# Reading substitutions in a minibinder against a Fis family regulator

The target is a Fis family transcriptional regulator from Paraburkholderia.

Target sequence: MFRLMTRNTHYSRRPHVTHARRGKTLLLPMPRAAADELSLQIHLALDAMRRGKGNVSTAQTLCQAMILVGLLADLGYGATTVEQMRSAETVISEAFDQGRDSGVWCLDEAGFLQFAMIATMYDEQLRRAPMSAMAEASNRLDRFRQGAAFEATASPPRQ

Starting minibinder: MNKEKVLSFLDRAEEAALRRLPEHAEDIRDAYEERREWLERAAGPGGTPYELFIVLMAVFYSRIELRLMGSPEAEELAEEAEEIREELKEELDQ

The predicted pose of the binder on its target:
């Protein structure tokens, strides 16, 4: 079973893609249904943020997609520019601060358009990157984000 | 890029997280090991703009975590992270 994803995990433990299928299967992109599922998650989060109905989880989903796009681009997959990536970072950083400070998790029109370009690149990467690259990028993202520790940090505020 | 400044920040952010959430120490150490690995790659020979962007993400994510902790020490580190983020963004513009 191949799992790249943005799934709830505990102990930061995820079932690993077994290496029993290391041959040519890992050189192919993921199955279309799996790619469509991941794409849907990002587009739903983006739509929620556009409509002012986001929350910390939708903002985190966008952050994770942005990082994954960067990791895949580093591996040679995708055509997004570093300028587009930097602009997306600024957008989500400001949206996160606003959400934390005010309780309103949203993107304005300009921010939505900048992140829509990132979502489009993600869709292309999902269709083209081999499963081995997706697995590597996904594993690095999972370590990067601190999983359960991040959730504990988001517990009751001290102030 | 000022590698030592970023490394010093990441080390201190890790220490702050370990003090606040010792029950999550394995996850915290793994995350900061990953973030430091990207710093080494970006600062090393053949470092790419995408690797530099991932370092920007490491500082960004650490800043978010610090702000959620909310202590005066964590907020001071988050202000330093904001300064580092701005420096990294300037470098990415080149």
């Amino acid at each position: 079973m191949f799992r790249l994803m943005t799934r709830n995990t505990h102990y930061s433990r995820r079932p690993h893609v077994t290496h029993a299928r290391r041959g040519k299967t890992l050189l192919l992109p993921m199955p279309r249904a799996a790619a469509d599922e991941l794409s849907l998650q990002i587009h739903l989060a983006l739509d929620a943020m556009r409509r002012g109905k986001g929350n910390v989880s939708t903002a985190q989903t966008l952050c994770q997609a942005m990082i994954l796009v960067g990791l895949l681009a580093d591996l040679g997959y995708g055509a997004t520019t570093v300028e587009q990536m930097r602009s997306a970072e600024t957008v989500i950083s400001e949206a996160f601060d606003q959400g934390r400070d005010s309780g309103v998790w949203c993107l304005d029109e300009a921010g939505f358009l900048q992140f829509a370009m990132i979502a489009t690149m993600y869709d292309e990467q999902l269709r083209r990157a081999p499963m081995s690259a997706m697995a590597e990028a996904s594993n690095r993202l999972d370590r990067f984000r601190q999983g359960a520790a991040f959730e504990a940090t988001a517990s009751p505020p001290r102030q | 890029m000022n590698k030592e400044k970023v490394l010093s920040f990441l080390d201190r952010a890790e220490e702050a997280a370990l003090r606040r959430l010792p029950e999550h120490a394995e996850d915290i150490r793994d995350a900061y090991e990953e973030r430091r690995e990207w710093l080494e790659r970006a600062a090393g020979p053949g470092g790419t703009p995408y690797e530099l962007f991932i370092v920007l993400m490491a500082v960004f994510y650490s800043r978010i975590e610090l702000r959620l902790m909310g202590s005066p020490e964590a907020e001071e580190l988050a202000e330093e992270a904001e300064e580092i983020r701005e420096e990294l963004k300037e470098e990415l513009d080149q």

All structures and binding outcomes here are computed predictions, with no affinity measurements behind them.

## Round 1: E34→R and L92→K

Binder E34, on helix 2, forms salt bridges with target R140 and R143 and lies against F144. Binder L92, on helix 4, touches target V82. Both become positively charged.

The variant is predicted to bind far worse, so the starting design remains the incumbent. No reliable bound arrangement emerges. Arginine facing two target arginines is a plausible cause, but lysine also replaces a hydrophobic contact, and the effects cannot be separated.

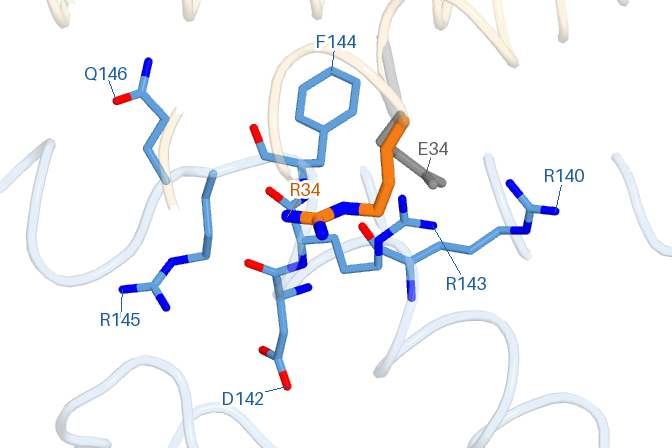
E34→R laid onto the starting pose, with the old side chain gray, the new one orange, and target residues including R140, R143 and F144 blue. Here and below, any dashes link polar atoms that lie close in one sampled model; the text follows the consensus of the predictions, so the two can differ.

## Round 2: Y32→F and K89→R

Binder Y32, on helix 2, only grazes target Q146. Binder K89, on helix 4, rests against target R86 and hydrogen-bonds to T90.

Predicted binding is about the same, and neither substitution is kept. Binder F32 stays marginal to the interface. R89 gives up the hydrogen bond and sits near the like charge of target R86, which also gains a contact with binder F53. These changes may be minor or may offset one another.

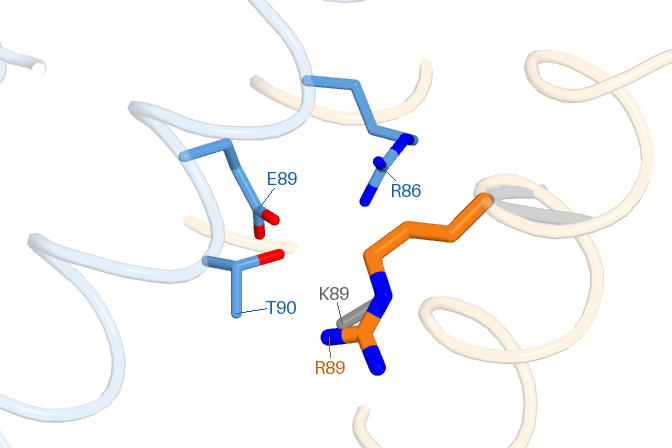
K89→R beside target R86, E89 and T90.

## Round 3: L68→F

Binder L68, on helix 3, lies against target F96, F150, T153 and A154. Phenylalanine offers a larger, flatter hydrophobic surface.

This variant is predicted to bind better and becomes the incumbent. F68 keeps target T153 and A154 while trading F96 and F150 for R100 and W105, and binder F60 picks up target F96. The ring probably suits this patch because it can reach the tryptophan and lie along the arginine. As the only substitution, it earns the credit.

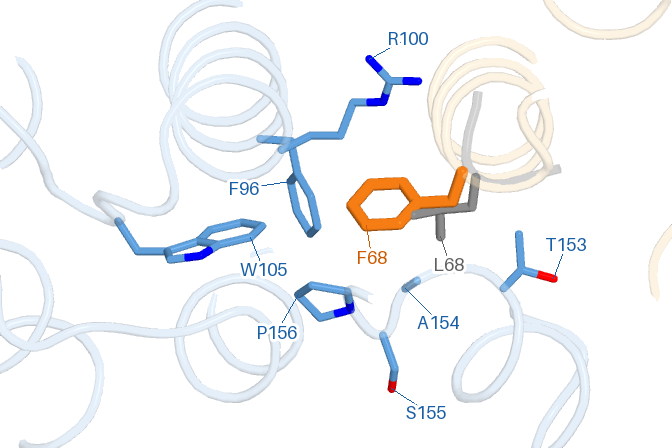
L68→F among target F96, R100, W105, T153 and A154.

## Round 4: E34→W and F68→V

Tryptophan replaces the binder glutamate that pairs with target R140 and R143. Valine replaces the ring that meets target R100, W105, T153 and A154.

Predicted binding is far worse, and the incumbent stands. W34 still touches target R140, R143 and F144 and hydrogen-bonds to the R140 backbone, but cannot form salt bridges. Binder E37 also loses its bridge to target R140, although binder D30 gains one to R143. V68 reaches only target T153. Lost charge pairing and reduced packing could both contribute.

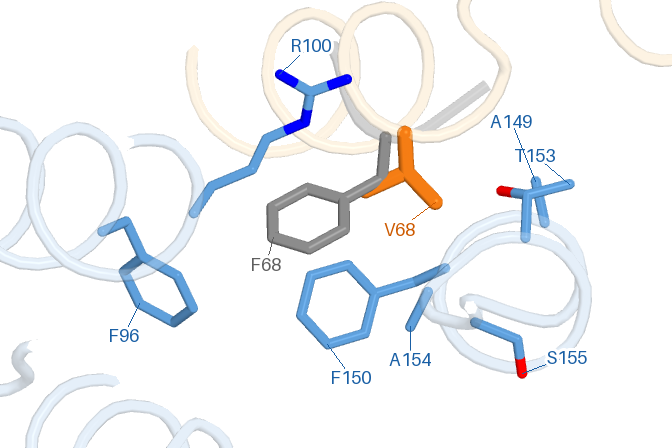
F68→V with target F96, R100, F150 and T153.

## Round 5: F53→Q

Binder F53, on helix 3, sits against target M66 and M85. Glutamine exchanges its ring for a polar amide.

The result is predicted to bind far worse and is set aside. The binder can no longer be placed with confidence, so there are no new contacts to read. The methionines likely need a nonpolar partner, since burying an amide without hydrogen bonds is costly.

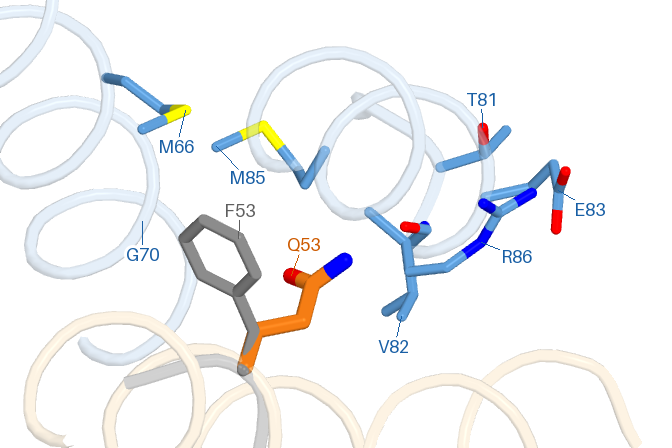
F53→Q laid onto the incumbent's pose, near target M66, G70 and M85.

## Round 6: M57→W

Binder M57, on helix 3, touches target M66, I67, E89 and F144. Tryptophan is bulkier and more rigid.

The incumbent stays, as this variant is predicted to bind far worse. W57 retains those partners and adds target M85. Elsewhere, however, binder W38 loses target L71 and D74, and binder P49 loses target V82. The large ring may wedge the surfaces apart, gaining local contact at the expense of the wider fit.

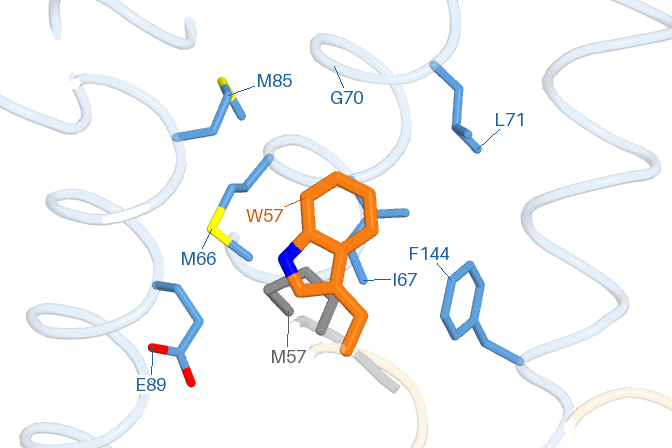
M57→W among target M66, I67, M85, E89 and F144.

## Round 7: E34→K and I64→V

Lysine reverses the charge of binder E34, the partner of target R140 and R143. Valine shortens binder I64, which meets target F96 and F150 from helix 3.

This pair is predicted to bind far worse and is dropped. V64 keeps both phenylalanines, but K34 touches only target R143. The binder shifts, and its E37 loses the salt bridge to target R140. Charge reversal is the likelier cause: every replacement of E34 has fared badly, though always alongside another substitution.

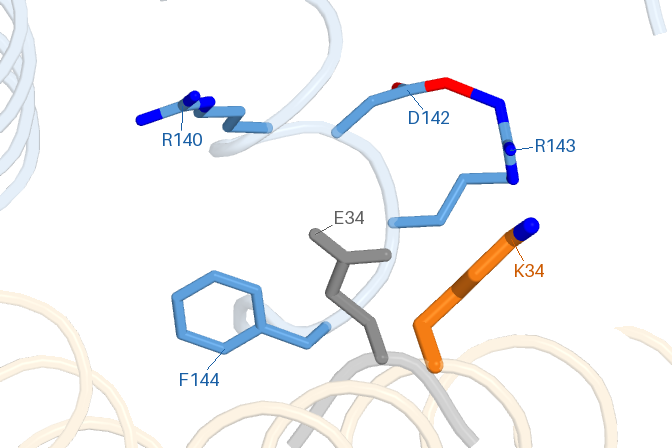
E34→K facing target R140, R143 and F144.

## Round 8: F60→P and E65→D

Both positions lie on binder helix 3. F60 contacts target C63, I92, S93 and F96, while E65 hydrogen-bonds to target Q146 and touches F150.

Modelled binding is far worse, leaving the incumbent in place. The prediction gives no dependable complex. Proline lacks the backbone amide hydrogen that a helix uses, so it may distort the main binding helix, although the aspartate could add to the damage.

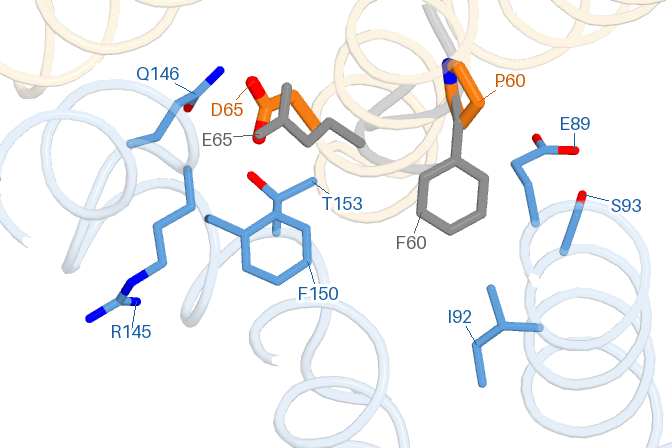
F60→P and E65→D laid onto the incumbent's pose, near target I92, S93, Q146 and F150.

## Round 9: Y32→V and F68→V

Valine replaces two binder rings: Y32, which skims target Q146, and F68, which lies against target R100, W105, T153 and A154.

The variant is predicted to bind far worse and is not kept. V32 remains peripheral, V68 touches only target F150 and T153, and binder H24 loses target A149. Together with round 3, this suggests that position 68 needs reach. Valine is also a poor helix former, so position 32 may carry a cost that its contacts do not show.

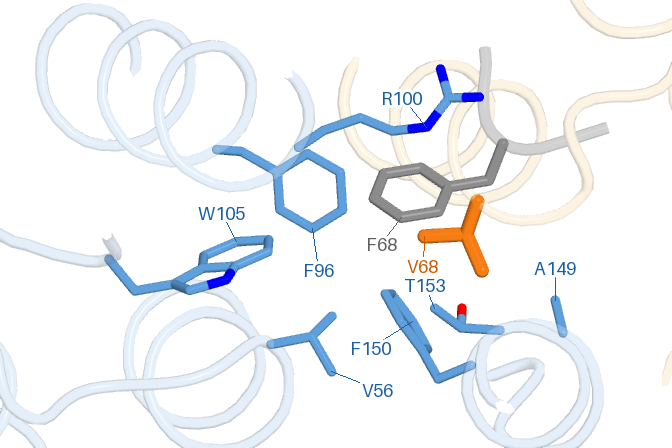
F68→V with target R100, W105, F150 and T153.

## Round 10: A58→Q and E65→D

On binder helix 3, the small A58 faces target F144. E65 contacts target F150 and hydrogen-bonds to Q146.

Together the substitutions are predicted to bind worse, and the incumbent holds. Q58 still meets target F144. D65 leaves target Q146 and bonds to the backbone of A149 and F150, while binder H24 loses target A148 and A149. Binder Y61 gains a hydrogen bond to target E151. With gains and losses mixed, the contacts do not clearly explain the decline.

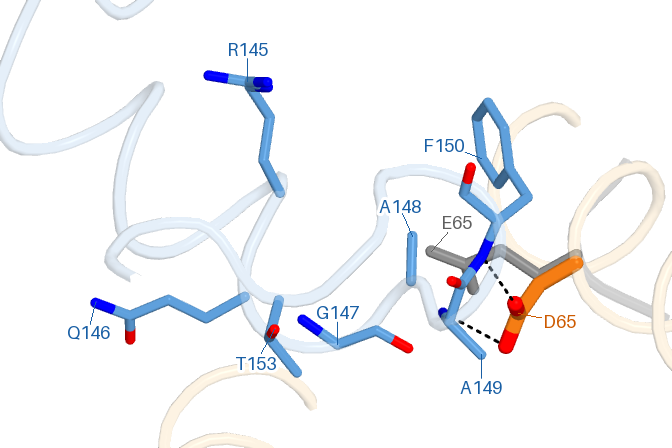
E65→D beside target Q146, A148, A149 and F150.

## Round 11: Y50→F and F60→L

Binder Y50, early in helix 3, touches target A73, D74, T80 and V82 and hydrogen-bonds to the T80 backbone. Binder F60 meets target C63, I92, S93 and F96.

The pair is predicted to bind better, and both join F68 in the new incumbent. F50 loses the hydrogen bond and lies against target A73, T80, T81 and V82. L60 touches just target E89 and S93. Removing the hydroxyl may ease burial, or leucine may let the helix settle more comfortably, but neither substitution is isolated.

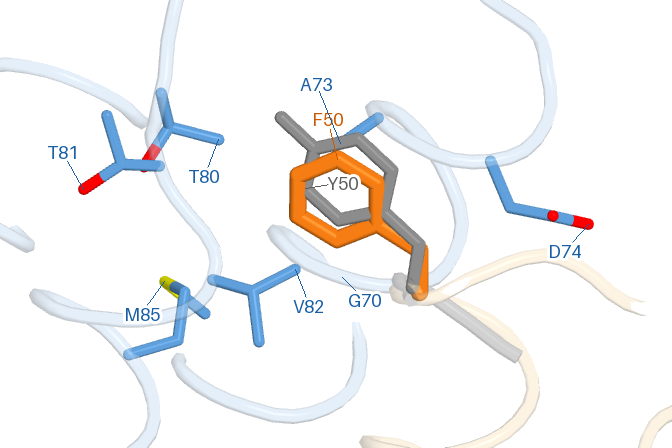
Y50→F among target A73, D74, T80, T81 and V82.

## Round 12: F50→S and Y61→H

Binder F50 covers target A73 and the stretch from T80 to V82. Further along helix 3, Y61 contacts target C63, Q64, I67, F144 and R145, with a hydrogen bond to Q64.

Binding is predicted to be far worse, so both are discarded. No trustworthy placement of the binder results. Each substitution puts a smaller, more polar side chain at a well-packed site, and either could be responsible.

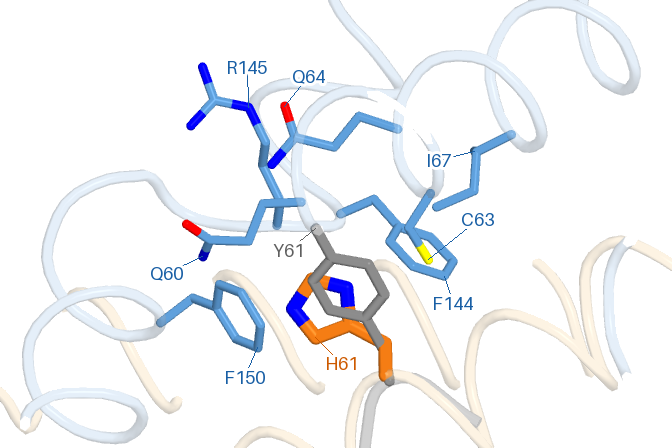
Y61→H laid onto the incumbent's pose, among target C63, Q64, I67, F144 and R145.

## Round 13: D27→R and M57→A

Binder D27, on helix 2, hardly reaches target Q146 and A149. Binder M57 lies against target M66, I67 and E89.

This design is predicted to bind better and takes over as incumbent. R27 extends along target Q146 and A148 and forms a salt bridge with E151. A57 keeps only target I67, and target G70 now meets binder F53 instead of I54. The new bridge may drive the gain, or alanine may relieve crowding where tryptophan fared poorly. The round cannot distinguish these.

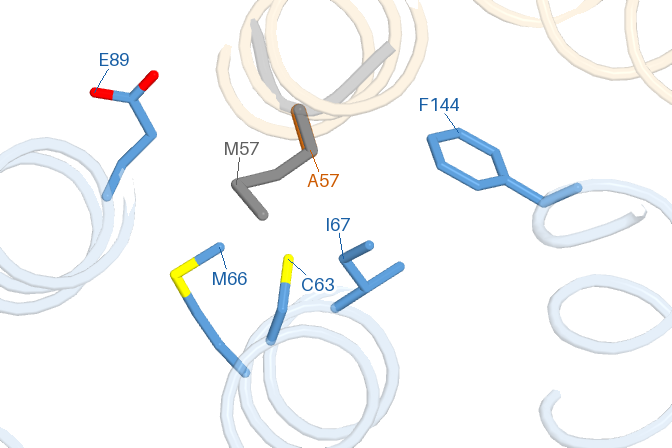
M57→A near target M66, I67 and E89.

## Round 14: R41→M and F50→V

Binder R41, on helix 2, sits near the like charge of target R140. Binder F50 now touches target A73, D74, T80, T81 and V82.

Predicted binding is essentially unchanged, and the incumbent is retained. M41 scarcely meets target R140, and V50 keeps only target A73 and D74. Relief of repulsion might balance the lost packing, or both effects might be small.

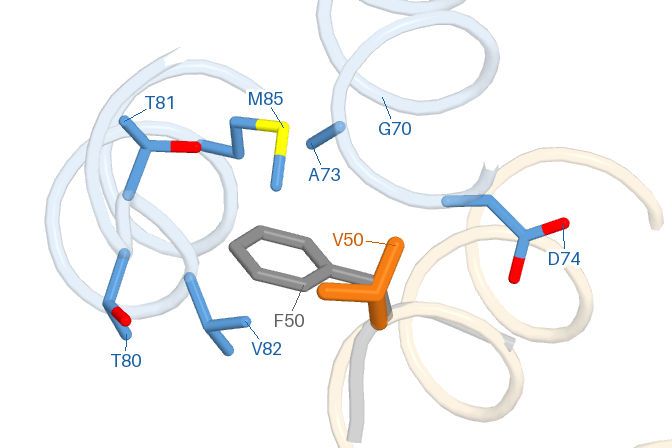
F50→V with target A73, D74, T80 and V82.

## Round 15: F53→A and K89→L

Binder F53 rests on target M66, G70 and M85. Binder K89 touches target R86 and hydrogen-bonds to T90.

The variant is predicted to bind far worse and goes no further. A53 only brushes target M85 and E89. L89 keeps target R86 but loses the hydrogen bond, and binder R85 loses its bond to target S93. Removing the ring is the likelier cause, since F53→Q alone was damaging and round 2 tolerated losing the bond to target T90.

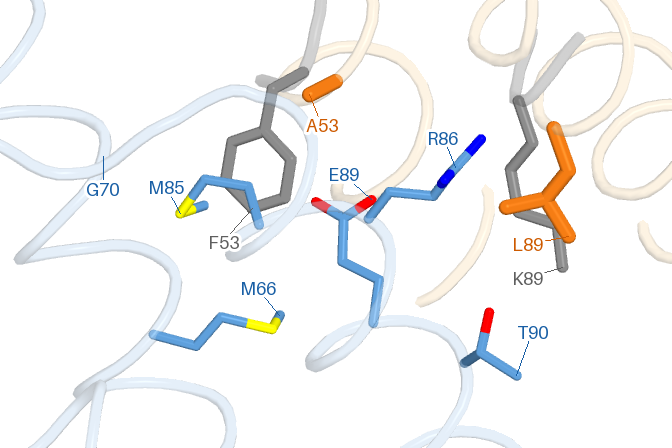
F53→A and K89→L with target M66, G70, M85, R86 and T90.

## Round 16: E37→D

Binder E37, on helix 2, forms salt bridges with target R140 and R143. Aspartate keeps the charge on a shorter side chain.

The variant is predicted to bind about as well as the incumbent, which keeps E37. D37 makes no stable contact with the target. These bridges therefore seem dispensable, perhaps because binder E34 already pairs with the same arginines.

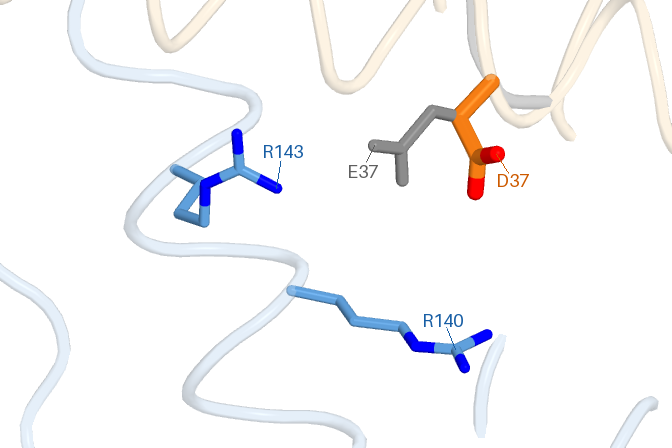
E37→D beside target R140 and R143.

## What the predictions favor

The best design is the incumbent from round 13. It carries D27→R, Y50→F, M57→A, F60→L and L68→F, and is predicted to bind far better than the start.

Final sequence: MNKEKVLSFLDRAEEAALRRLPEHAERIRDAYEERREWLERAAGPGGTPFELFIVLAAVLYSRIELRFMGSPEAEELAEEAEEIREELKEELDQ

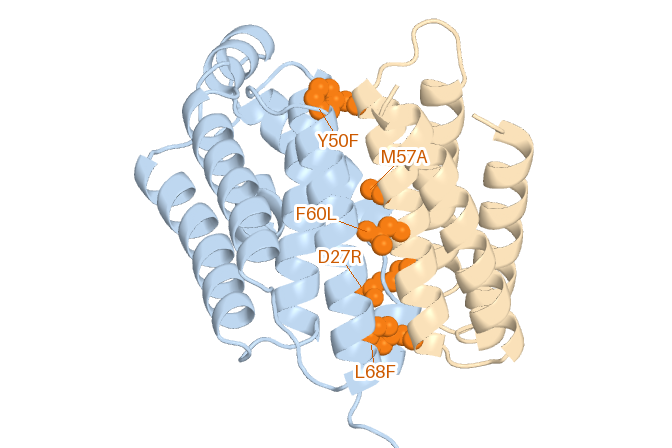
The final complex, with the target pale blue, the binder pale orange, and side chains that differ from the start as orange spheres.

The predictions favor a largely hydrophobic face on binder helix 3. The clearest evidence supports phenylalanine at 53, against target M66 and M85, and at 68, against target R100 and W105. Binder Y61 packs broadly and appears worth keeping, though it is never changed alone. Size is not rewarded everywhere: L60 is favored in combination with F50, and A57 in combination with R27.

On binder helix 2, the favored charges complement the target, with E34 facing target R140 and R143, and R27 reaching target E151. The salt bridges of binder E37 and the hydrogen bond of binder K89 seem to matter less.

In the binder, the predictions argue against tryptophan at 57 and a polar side chain at 53. With less certainty, because they come from paired substitutions, they also disfavor losing the acid at 34, alanine at 53, valine at 68, proline at 60, and the combinations S50 with H61 and Q58 with D65.